Antibody variants against elongation factor 1-beta

The target is elongation factor 1-beta from Candidatus Bathyarchaeota: MGSVIIAYKIFPTDININFDDLKKKIEKSLPKSASIHGYGEEPIAYGLKALIAHIKFPENETGILDELEKELEGISEISQVQTIMVRRIIR

The starting antibody Fv, numbered sequentially along each chain, is: VH: QVQLVQSGAEVKKPGASVKVSCKASGYTFTSYYIHWVRQAPGQGLEWMGYIRPSSGFAKYNEKFKGKATMTSDTSASTAYMELSSLRSDDTAVYYCARSPYKRKYFDYWGQGTTVTVSS VL: DIVMTQSPSTLSASVGDRVTITCKASQSVYNDLAWYQQKPGKAPKLLISDASTLQSGVPSRFSGSGSGTEFTLTISSLQPDDFATYFCQQTWLPQTTFGQGTKLEIK

Predicted structure:
């Protein structure tokens, strides 16, 4: 069965946020059927970085995208979440 | 003013189920999480999970998966928690409490619902 | 799960005393720590959020401090209304956990 990978650009509230701790909090916040596919970082300006999170979930799970967004929005260390890619993986 | 009012005390036999209600007033129901916390007699507080009323999404403490089911009815501004397959060690006071969207501290609590499970 | 350990479990004190209650987390919770007061037969009442932010309507004799793994709740001059059980709560992870409680008794 196919999977979906979504990439989120995640803006922290503060330059001092430890990304390793933020990743742990994100992982604990995911719906059970979702998992981390990978992480990246992207410089924004003046030492501030965005965390790039690639999250994988089954393509046939309706409503999971909305749940992911709600759970990420509920994390106090995150100021903004932008969806930058949605990709279906068949094979 | 913010208020959470829970349904009354319940006495149940082992194997039965119970559904506790938590009616919210004085705020926008869909803008806050509703959490459920249990307190066994003479014991501390134990977080059971929450529901997000705007979507119906529920997140459970692993310990209570399969035991508790959390739902809400936004038209009635009411959250529910159903406990299934009751055992004597499910005897406790069950509280609902709300939390802000980004912070999981519980600023308002219901009065508690005592559930007693005895043969 | 993040284990929250309070000390002492029971504290006997007199009106006017300065008392402190300690809460230790099994890993850093930054400043995501709340304190609650609970009287017998009543729901808990939020006293302090974010380790040190006093809630509206809570007497100024209550204060919180600490960060990371160690936190304290201080009552600067104990009043009769303050005899209760106190709980800390970490709010850093979605799976929030409470300390086991500290019962503050009249001496």
């Amino acid at each position: 069965m196919g999977s979906v990978i979504i990439a989120y650009k995640i803006f922290p509230t503060d330059i001092n946020i430890n990304f390793d701790d933020l990743k742990k909090k994100i992982e604990k916040s995911l719906p059970k059927s979702a998992s981390i596919h990978g992480y990246g970082e992207e410089p924004i300006a003046y030492g501030l970085k965005a965390l790039i999170a690639h999250i994988k979930f089954p393509e046939n799970e309706t409503g999971i995208l909305d749940e992911l967004e709600k759970e990420l929005e509920g994390i106090s260390e995150i100021s903004q979440v932008q969806t930058i890619m949605v990709r279906r993986i068949i094979r | 003013q913010v208020q959470l009012v829970q349904s009354g005390a319940e006495v149940k036999k082992p194997g039965a189920s119970v559904k506790v209600s938590c009616k919210a007033s004085g705020y926008t129901f869909t803008s806050y999480y509703i959490h459920w916390v249990r307190q066994a007699p003479g014991q501390g507080l134990e977080w059971m999970g929450y529901i997000r009323p705007s979507s119906g999404f529920a997140k459970y403490n692993e310990k209570f998966k399969g035991k508790a089911t959390m739902t809400s009815d936004t038209s009635a501004s009411t959250a529910y928690m159903e406990l299934s397959s009751l055992r004597s060690d499910d005897t406790a006071v069950y509280y609902c409490a709300r939390s802000p969207y980004k912070r999981k501290y519980f600023d308002y609590w219901g009065q508690g619902t005592t559930v007693t499970v005895s043969s | 799960d993040i284990v929250m350990t309070q000390s002492p479990s029971t504290l006997s004190a007199s009106v006017g005393d300065r008392v402190t209650i300690t809460c230790k987390a099994s890993q850093s919770v930054y400043n995501d720590l709340a304190w609650y007061q609970q009287k017998p037969g009543k729901a808990p009442k939020l006293l302090i959020s974010d380790a040190s932010t006093l809630q509206s309507g809570v007497p100024s004799r209550f204060s919180g401090s600490g960060s990371g793994t160690e936190f304290t709740l201080t009552i600067s001059s104990l009043q009769p209304d303050d005899f209760a059980t106190y709980f800390c709560q970490q709010t850093w992870l979605p799976q929030t956990t409470f300390g086991q409680g500290t019962k503050l008794e009249i001496k």

All structures and effects described here come from computational assessment of the interface, not from experiment.

The first variant puts alanine in place of heavy-chain Ser54 and serine in place of heavy-chain Tyr101. The starting design cannot be placed reliably on the target, so the contacts of these loop residues are unknown. The pair is predicted to be harmful. The variant's placement is also uncertain, which leaves the loss unexplained, and the start remains the incumbent, the best design so far.

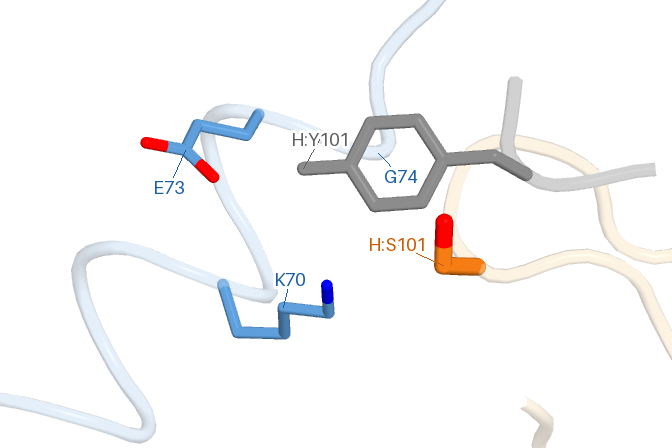
Serine (orange) in place of heavy-chain Tyr101 (gray), with target Lys70, Glu73 and Gly74 (blue). Each close-up shows one of several predicted models, with close polar atoms joined by dashes; only those that persist from model to model count as bonds in the text.

The next variant has leucine in place of heavy-chain Tyr33, a CDR-H1 residue whose contacts are likewise unknown. It is predicted to bind more tightly and becomes the incumbent. The complex can now be modelled with confidence, yet the leucine makes no consistent contact with the target. The benefit may be indirect, perhaps because a smaller side chain leaves neighboring loops room to settle.

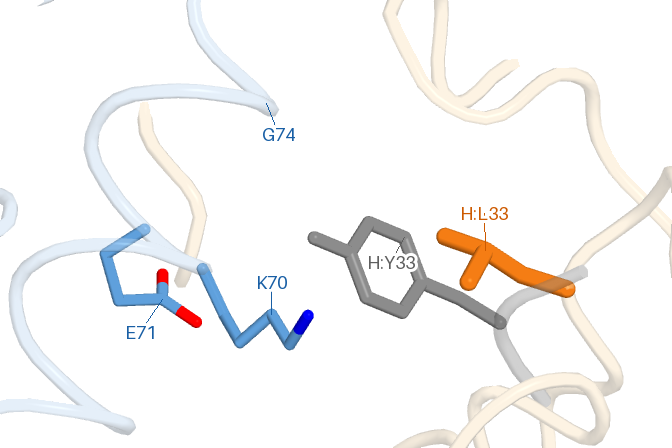
Leucine in place of heavy-chain Tyr33, with target Lys70, Glu71 and Gly74.

Threonine in place of heavy-chain Lys102 is combined with arginine in place of light-chain Tyr30. The lysine, in CDR-H3, hydrogen-bonds to the backbone of target Glu73, Ile75 and Ile78 and rests against Ser76. The tyrosine, in CDR-L1, lies against target Asp21 and hydrogen-bonds to it. The combination is predicted to be strongly deleterious, and no dependable binding arrangement emerges. Threonine is probably too short to reach the lysine's partners, although either edit could be responsible.

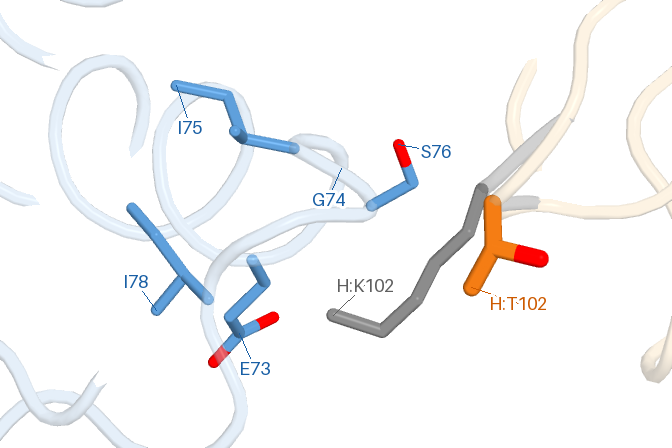
Threonine in place of heavy-chain Lys102, overlaid on the incumbent's pose, with target Glu73, Ile75, Ser76 and Ile78.

Another variant carries histidine in place of heavy-chain Lys102 and isoleucine in place of heavy-chain Lys104. Both lysines hydrogen-bond to the target's backbone, the second at Gly74. Predicted binding is much weaker, with no settled position on the target. Lysine's flexible, positive side chain suits exposed carbonyls at the end of a helix. Histidine has less reach and the isoleucine side chain cannot donate a hydrogen bond, so both may contribute to the loss.

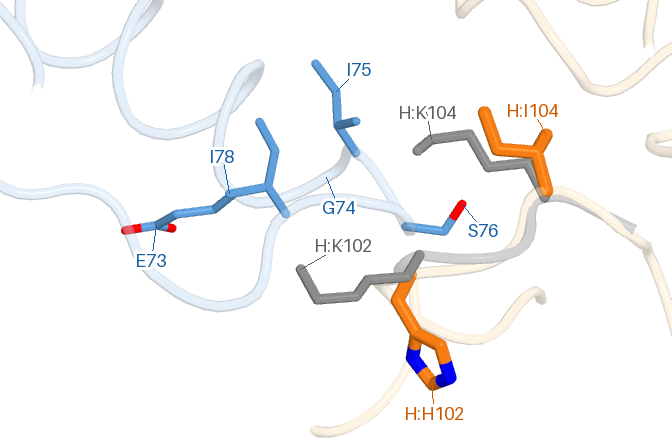
Histidine and isoleucine in place of heavy-chain Lys102 and Lys104, overlaid on the incumbent's pose, with target Glu73, Gly74 and Ile75.

Arginine in place of heavy-chain Tyr50 comes with leucine in place of light-chain Pro94. The CDR-H2 tyrosine hydrogen-bonds to target Glu71, and the CDR-L3 proline sits against target Ser29. Together the edits are predicted to be very harmful, leaving the complex poorly defined. Arginine complements glutamate in charge but may not fit here, and removing proline may loosen its loop. The two effects cannot be separated.

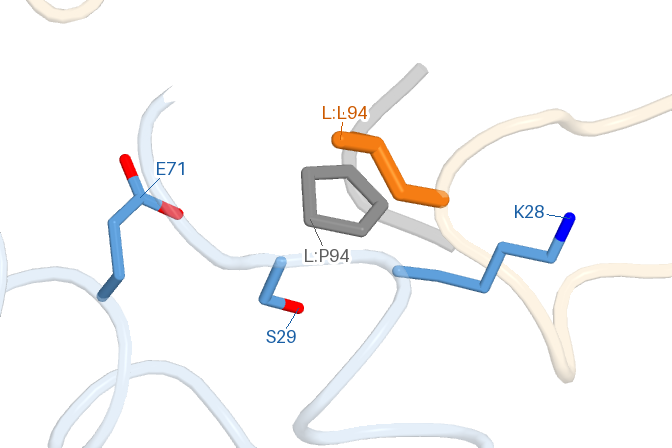
Leucine in place of light-chain Pro94, with target Lys28, Ser29 and Glu71.

A single edit puts phenylalanine in place of light-chain Trp92, a CDR-L3 residue that lies against target Lys25 and hydrogen-bonds to it through its own backbone. This variant is predicted to bind more weakly. Its contacts cannot be assigned reliably, but the smaller ring plausibly covers less of the lysine's hydrocarbon stem.

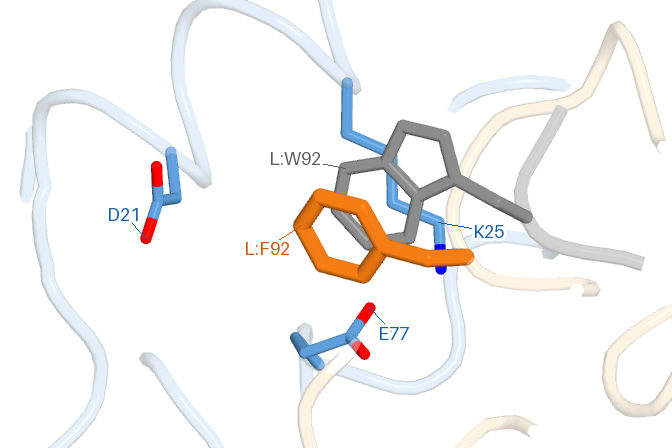
Phenylalanine in place of light-chain Trp92, with target Asp21, Lys25 and Glu77.

One position along, tyrosine goes in place of light-chain Leu93, which leans on target Lys28. The edit is predicted to be deleterious, and the antibody no longer takes up a clear position. A bulky, rigid ring may fit this space less well than leucine does.

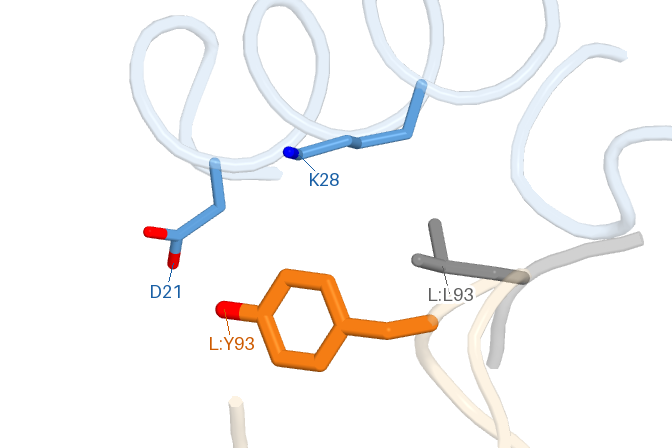
Tyrosine in place of light-chain Leu93, with target Asp21 and Lys28.

Phenylalanine in place of light-chain Trp92 is then paired with glycine in place of light-chain Leu93, altering residues that meet target Lys25 and Lys28. The variant is predicted to bind far more weakly and yields no trustworthy model of the complex. Since the loss exceeds that from phenylalanine alone, glycine appears to add its own cost, probably by removing a packing side chain and making the loop more flexible.

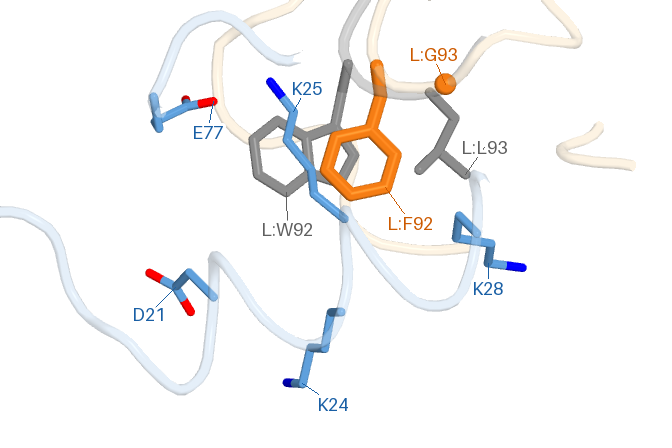
Phenylalanine and glycine in place of light-chain Trp92 and Leu93, with target Asp21, Lys25 and Lys28.

The following variant has threonine in place of heavy-chain Ser55, in CDR-H2, and glutamate in place of heavy-chain Tyr101, in CDR-H3. The serine only grazes target Lys70, and the tyrosine makes similarly faint contact with target Gly74. The pair is predicted to be highly beneficial, and both edits join heavy-chain Leu33 in the incumbent.

The threonine fits against target Asp66 and Glu67 and hydrogen-bonds to the latter, while the new glutamate merely brushes target Lys70 and Gly74. Heavy-chain Arg52 trades a hydrogen bond to the backbone of target Lys70 for a salt bridge with Glu67. Heavy-chain Phe57 gains packing against target Gly63 and Ile64, though heavy-chain Lys102 leaves target Ser76. The pattern suggests a better-seated CDR-H2, but neither edit can be credited alone.

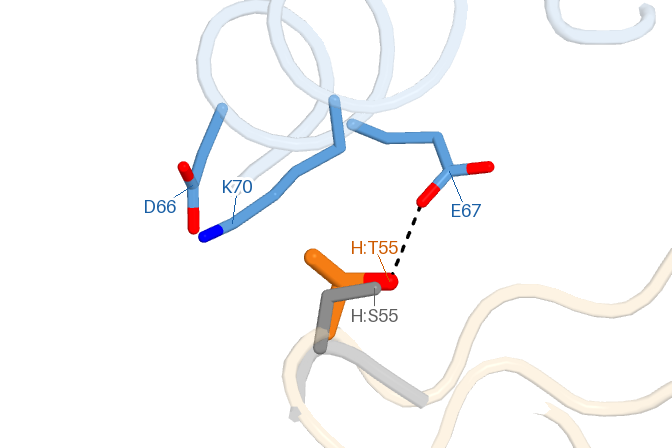
Threonine in place of heavy-chain Ser55, with the earlier binder overlaid on the new pose beside target Asp66, Glu67 and Lys70.

Next comes tyrosine in place of heavy-chain Arg52, which lies along target Glu67 and Lys70 and forms salt bridges with Glu67 and Glu71. Much weaker binding is predicted. The tyrosine contacts target Lys70 and hydrogen-bonds to Glu71, and heavy-chain Glu101 gains a salt bridge with that lysine. However, both arginine salt bridges disappear, and heavy-chain Thr55 and Phe57 lose contacts too. A neutral ring seems a poor substitute for a positive charge between two carboxylates.

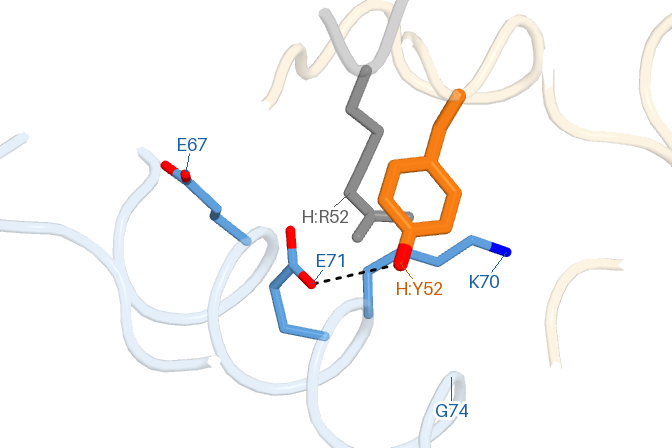
Tyrosine in place of heavy-chain Arg52, with target Glu67, Lys70 and Glu71.

Tryptophan in place of heavy-chain Phe57 is combined with aspartate in place of heavy-chain Pro100. The phenylalanine covers target Gly63, Ile64 and Glu67, whereas the proline has no lasting contact. This variant is predicted to bind more tightly, and both edits are carried forward.

The tryptophan keeps the old contacts and extends to target Pro31 and Glu61, while the aspartate finds no regular partner. Heavy-chain Arg103 gains a salt bridge with target Glu71, and light-chain Gln27 a hydrogen bond to target Lys24. Heavy-chain Lys65 is no longer close to the like charge of target Lys32, although heavy-chain Thr55 loses touch with target Asp66. Broader aromatic packing is a plausible explanation, but the aspartate may also help by reshaping CDR-H3.

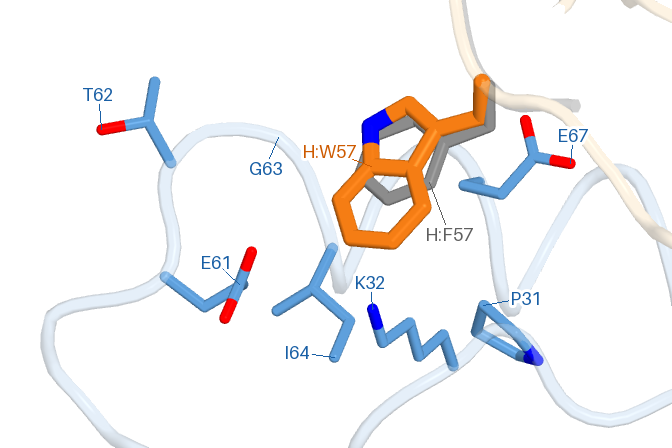
Tryptophan in place of heavy-chain Phe57, with target Pro31, Glu61, Gly63, Ile64 and Glu67.

On this incumbent, glycine goes in place of heavy-chain Lys59 and glutamate in place of heavy-chain Lys102. The first lysine hydrogen-bonds to the backbone of target Lys28, Ser29 and Leu30. The second now bonds to the backbone of target Glu73 and rests on Gly74. The edits are predicted to be severely deleterious, and the binding geometry becomes uncertain. Neither replacement has a side-chain donor, and glutamate should repel carbonyl oxygens, so both anchors are probably lost.

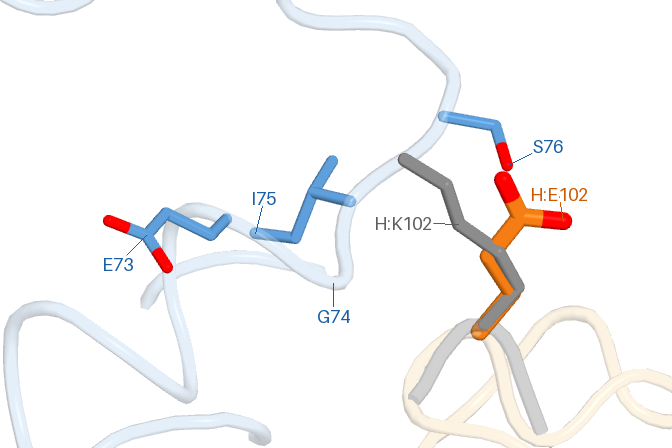
Glutamate in place of heavy-chain Lys102, overlaid on the incumbent's pose, with target Glu73 through Ser76.

Valine is tried in place of light-chain Leu93, which in this incumbent touches target Lys25. The variant is predicted to bind much more weakly and has no well-defined placement. Valine is hydrophobic too, but it is shorter and branches next to the backbone, which suggests that reach and shape matter here.

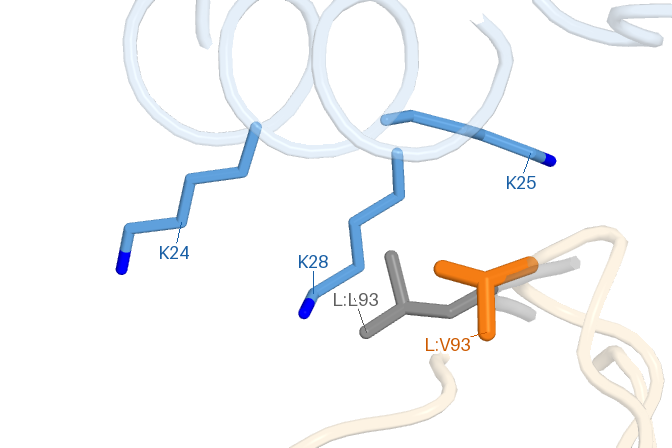
Valine in place of light-chain Leu93, with target Lys24, Lys25 and Lys28.

Another edit puts proline in place of light-chain Trp92, which now spans target Asp21, Lys25 and Glu77 and keeps its backbone hydrogen bond to Lys25. This is predicted to be very harmful, with no credible complex to inspect. Proline removes the aromatic surface and constrains the backbone, either of which could disrupt the loop's fit.

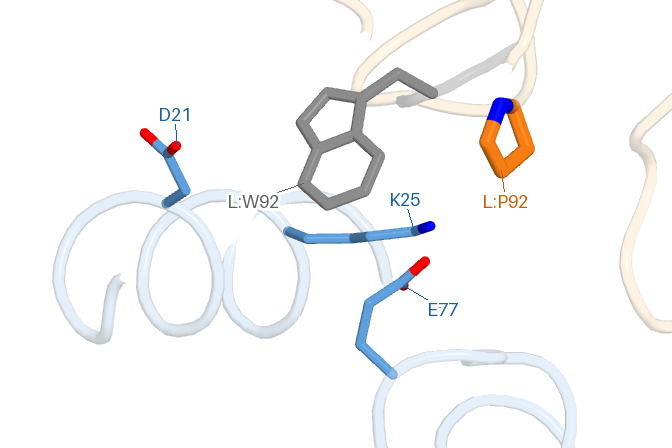
Proline in place of light-chain Trp92, overlaid on the incumbent's pose, with target Asp21, Lys25 and Glu77.

Glutamine in place of light-chain Tyr30 changes a residue that both presses against target Asp21 and hydrogen-bonds to it. The prediction is for far weaker binding. Glutamine keeps a hydrogen bond to the aspartate but loses the packing. Farther away, heavy-chain Arg52 and Trp57 lose some packing, while target Lys32 gains a salt bridge with heavy-chain Glu62 but again lies near heavy-chain Lys65. The ring may therefore help set the orientation of the whole antibody.

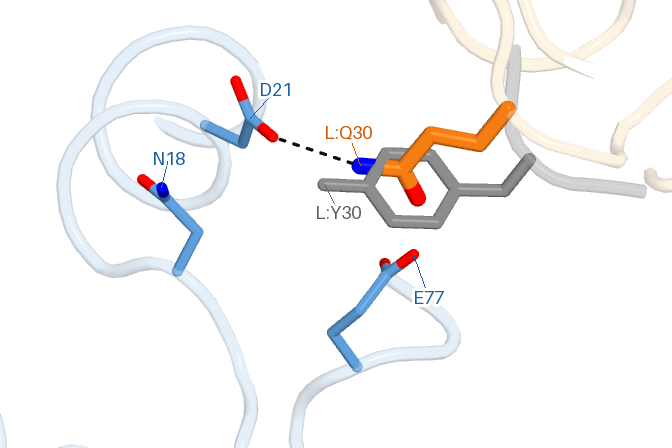
Glutamine in place of light-chain Tyr30, with target Asn18, Asp21 and Glu77.

A further variant has tyrosine in place of heavy-chain Lys102, the residue that meets target Glu73 and Gly74. The edit is predicted to be strongly deleterious, and the antibody cannot be positioned with confidence. With no accompanying edit, the loss belongs to this position. It supports the inference that a slender, positive donor suits this stretch of target backbone.

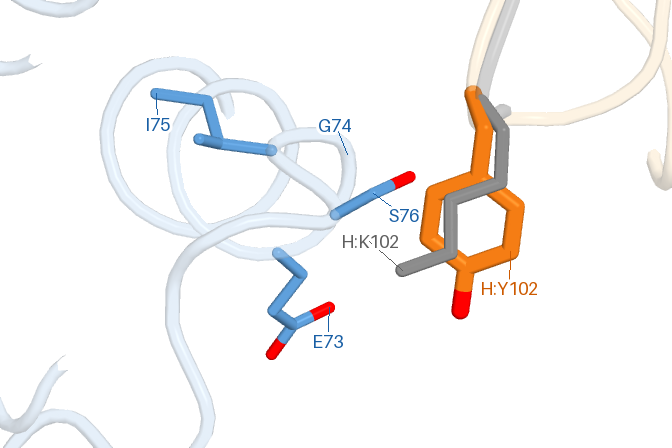
Tyrosine in place of heavy-chain Lys102, overlaid on the incumbent's pose, with target Glu73 through Ser76.

Isoleucine in place of light-chain Leu93 is paired with glutamate in place of light-chain Gln95. The leucine contacts target Lys25, and the glutamine lies against target Lys28 and hydrogen-bonds to its backbone. This variant is predicted to bind much more weakly. Isoleucine shifts to target Lys28, which the glutamate scarcely reaches. Heavy-chain Lys59 loses target Ser29, and light-chain Gln27 loses its bond to target Lys24. Glutamate lacks the amide donor that a backbone carbonyl needs, which may outweigh its attraction to lysine, though isoleucine's branching could also contribute.

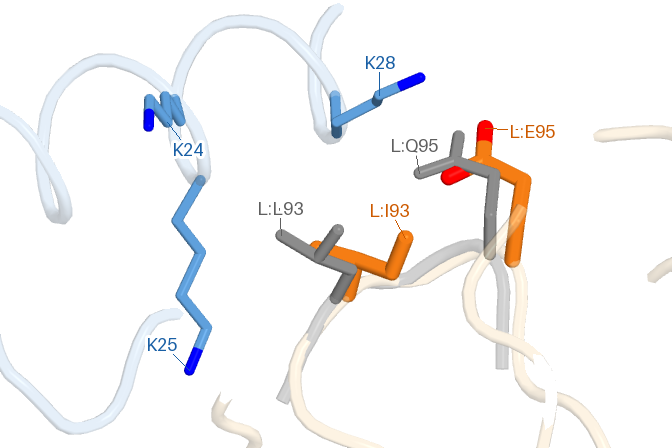
Isoleucine and glutamate in place of light-chain Leu93 and Gln95, with target Lys24, Lys25 and Lys28.

The best design overall carries heavy-chain Leu33, Thr55, Trp57, Asp100 and Glu101 with an unchanged light chain, and is predicted to bind far more tightly than the start. Its sequence is: VH: QVQLVQSGAEVKKPGASVKVSCKASGYTFTSYLIHWVRQAPGQGLEWMGYIRPSTGWAKYNEKFKGKATMTSDTSASTAYMELSSLRSDDTAVYYCARSDEKRKYFDYWGQGTTVTVSS VL: DIVMTQSPSTLSASVGDRVTITCKASQSVYNDLAWYQQKPGKAPKLLISDASTLQSGVPSRFSGSGSGTEFTLTISSLQPDDFATYFCQQTWLPQTTFGQGTKLEIK

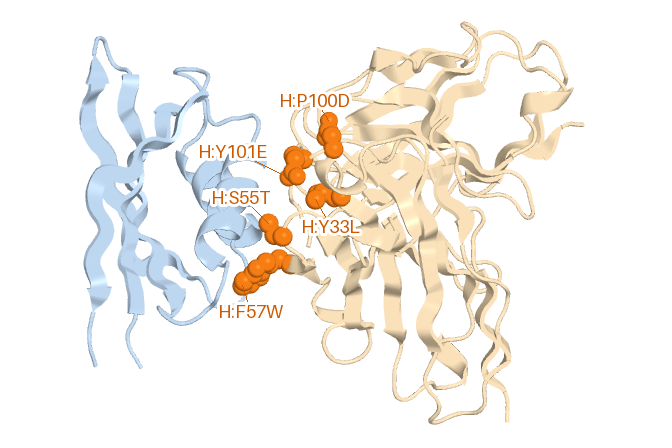
The final complex, with the target in pale blue, the binder in pale orange and side chains that differ from the start as orange spheres.

Against the target's acidic helix, the predictions favor positive charges and hydrogen-bond donors: heavy-chain Arg52 between target Glu67 and Glu71, supported by heavy-chain Tyr50, Thr55 and Arg103. They favor long lysines at heavy-chain positions 59 and 102 to reach exposed backbone at helix ends, and a broad ring at heavy-chain 57 over target Pro31, Gly63 and Ile64. Leucine is preferred to tyrosine at heavy-chain 33, despite having no regular contact.

Along the target helix from Asp21 to Ser29, the predictions favor the aromatic surfaces of light-chain Tyr30 and Trp92, the particular shape of light-chain Leu93 and, on evidence from paired edits only, light-chain Pro94 and Gln95. They argue against removing the positive anchors, shrinking those rings or exchanging a donor to the target's backbone for a carboxylate. Even conservative replacements, such as valine for leucine in CDR-L3, can carry a large predicted cost.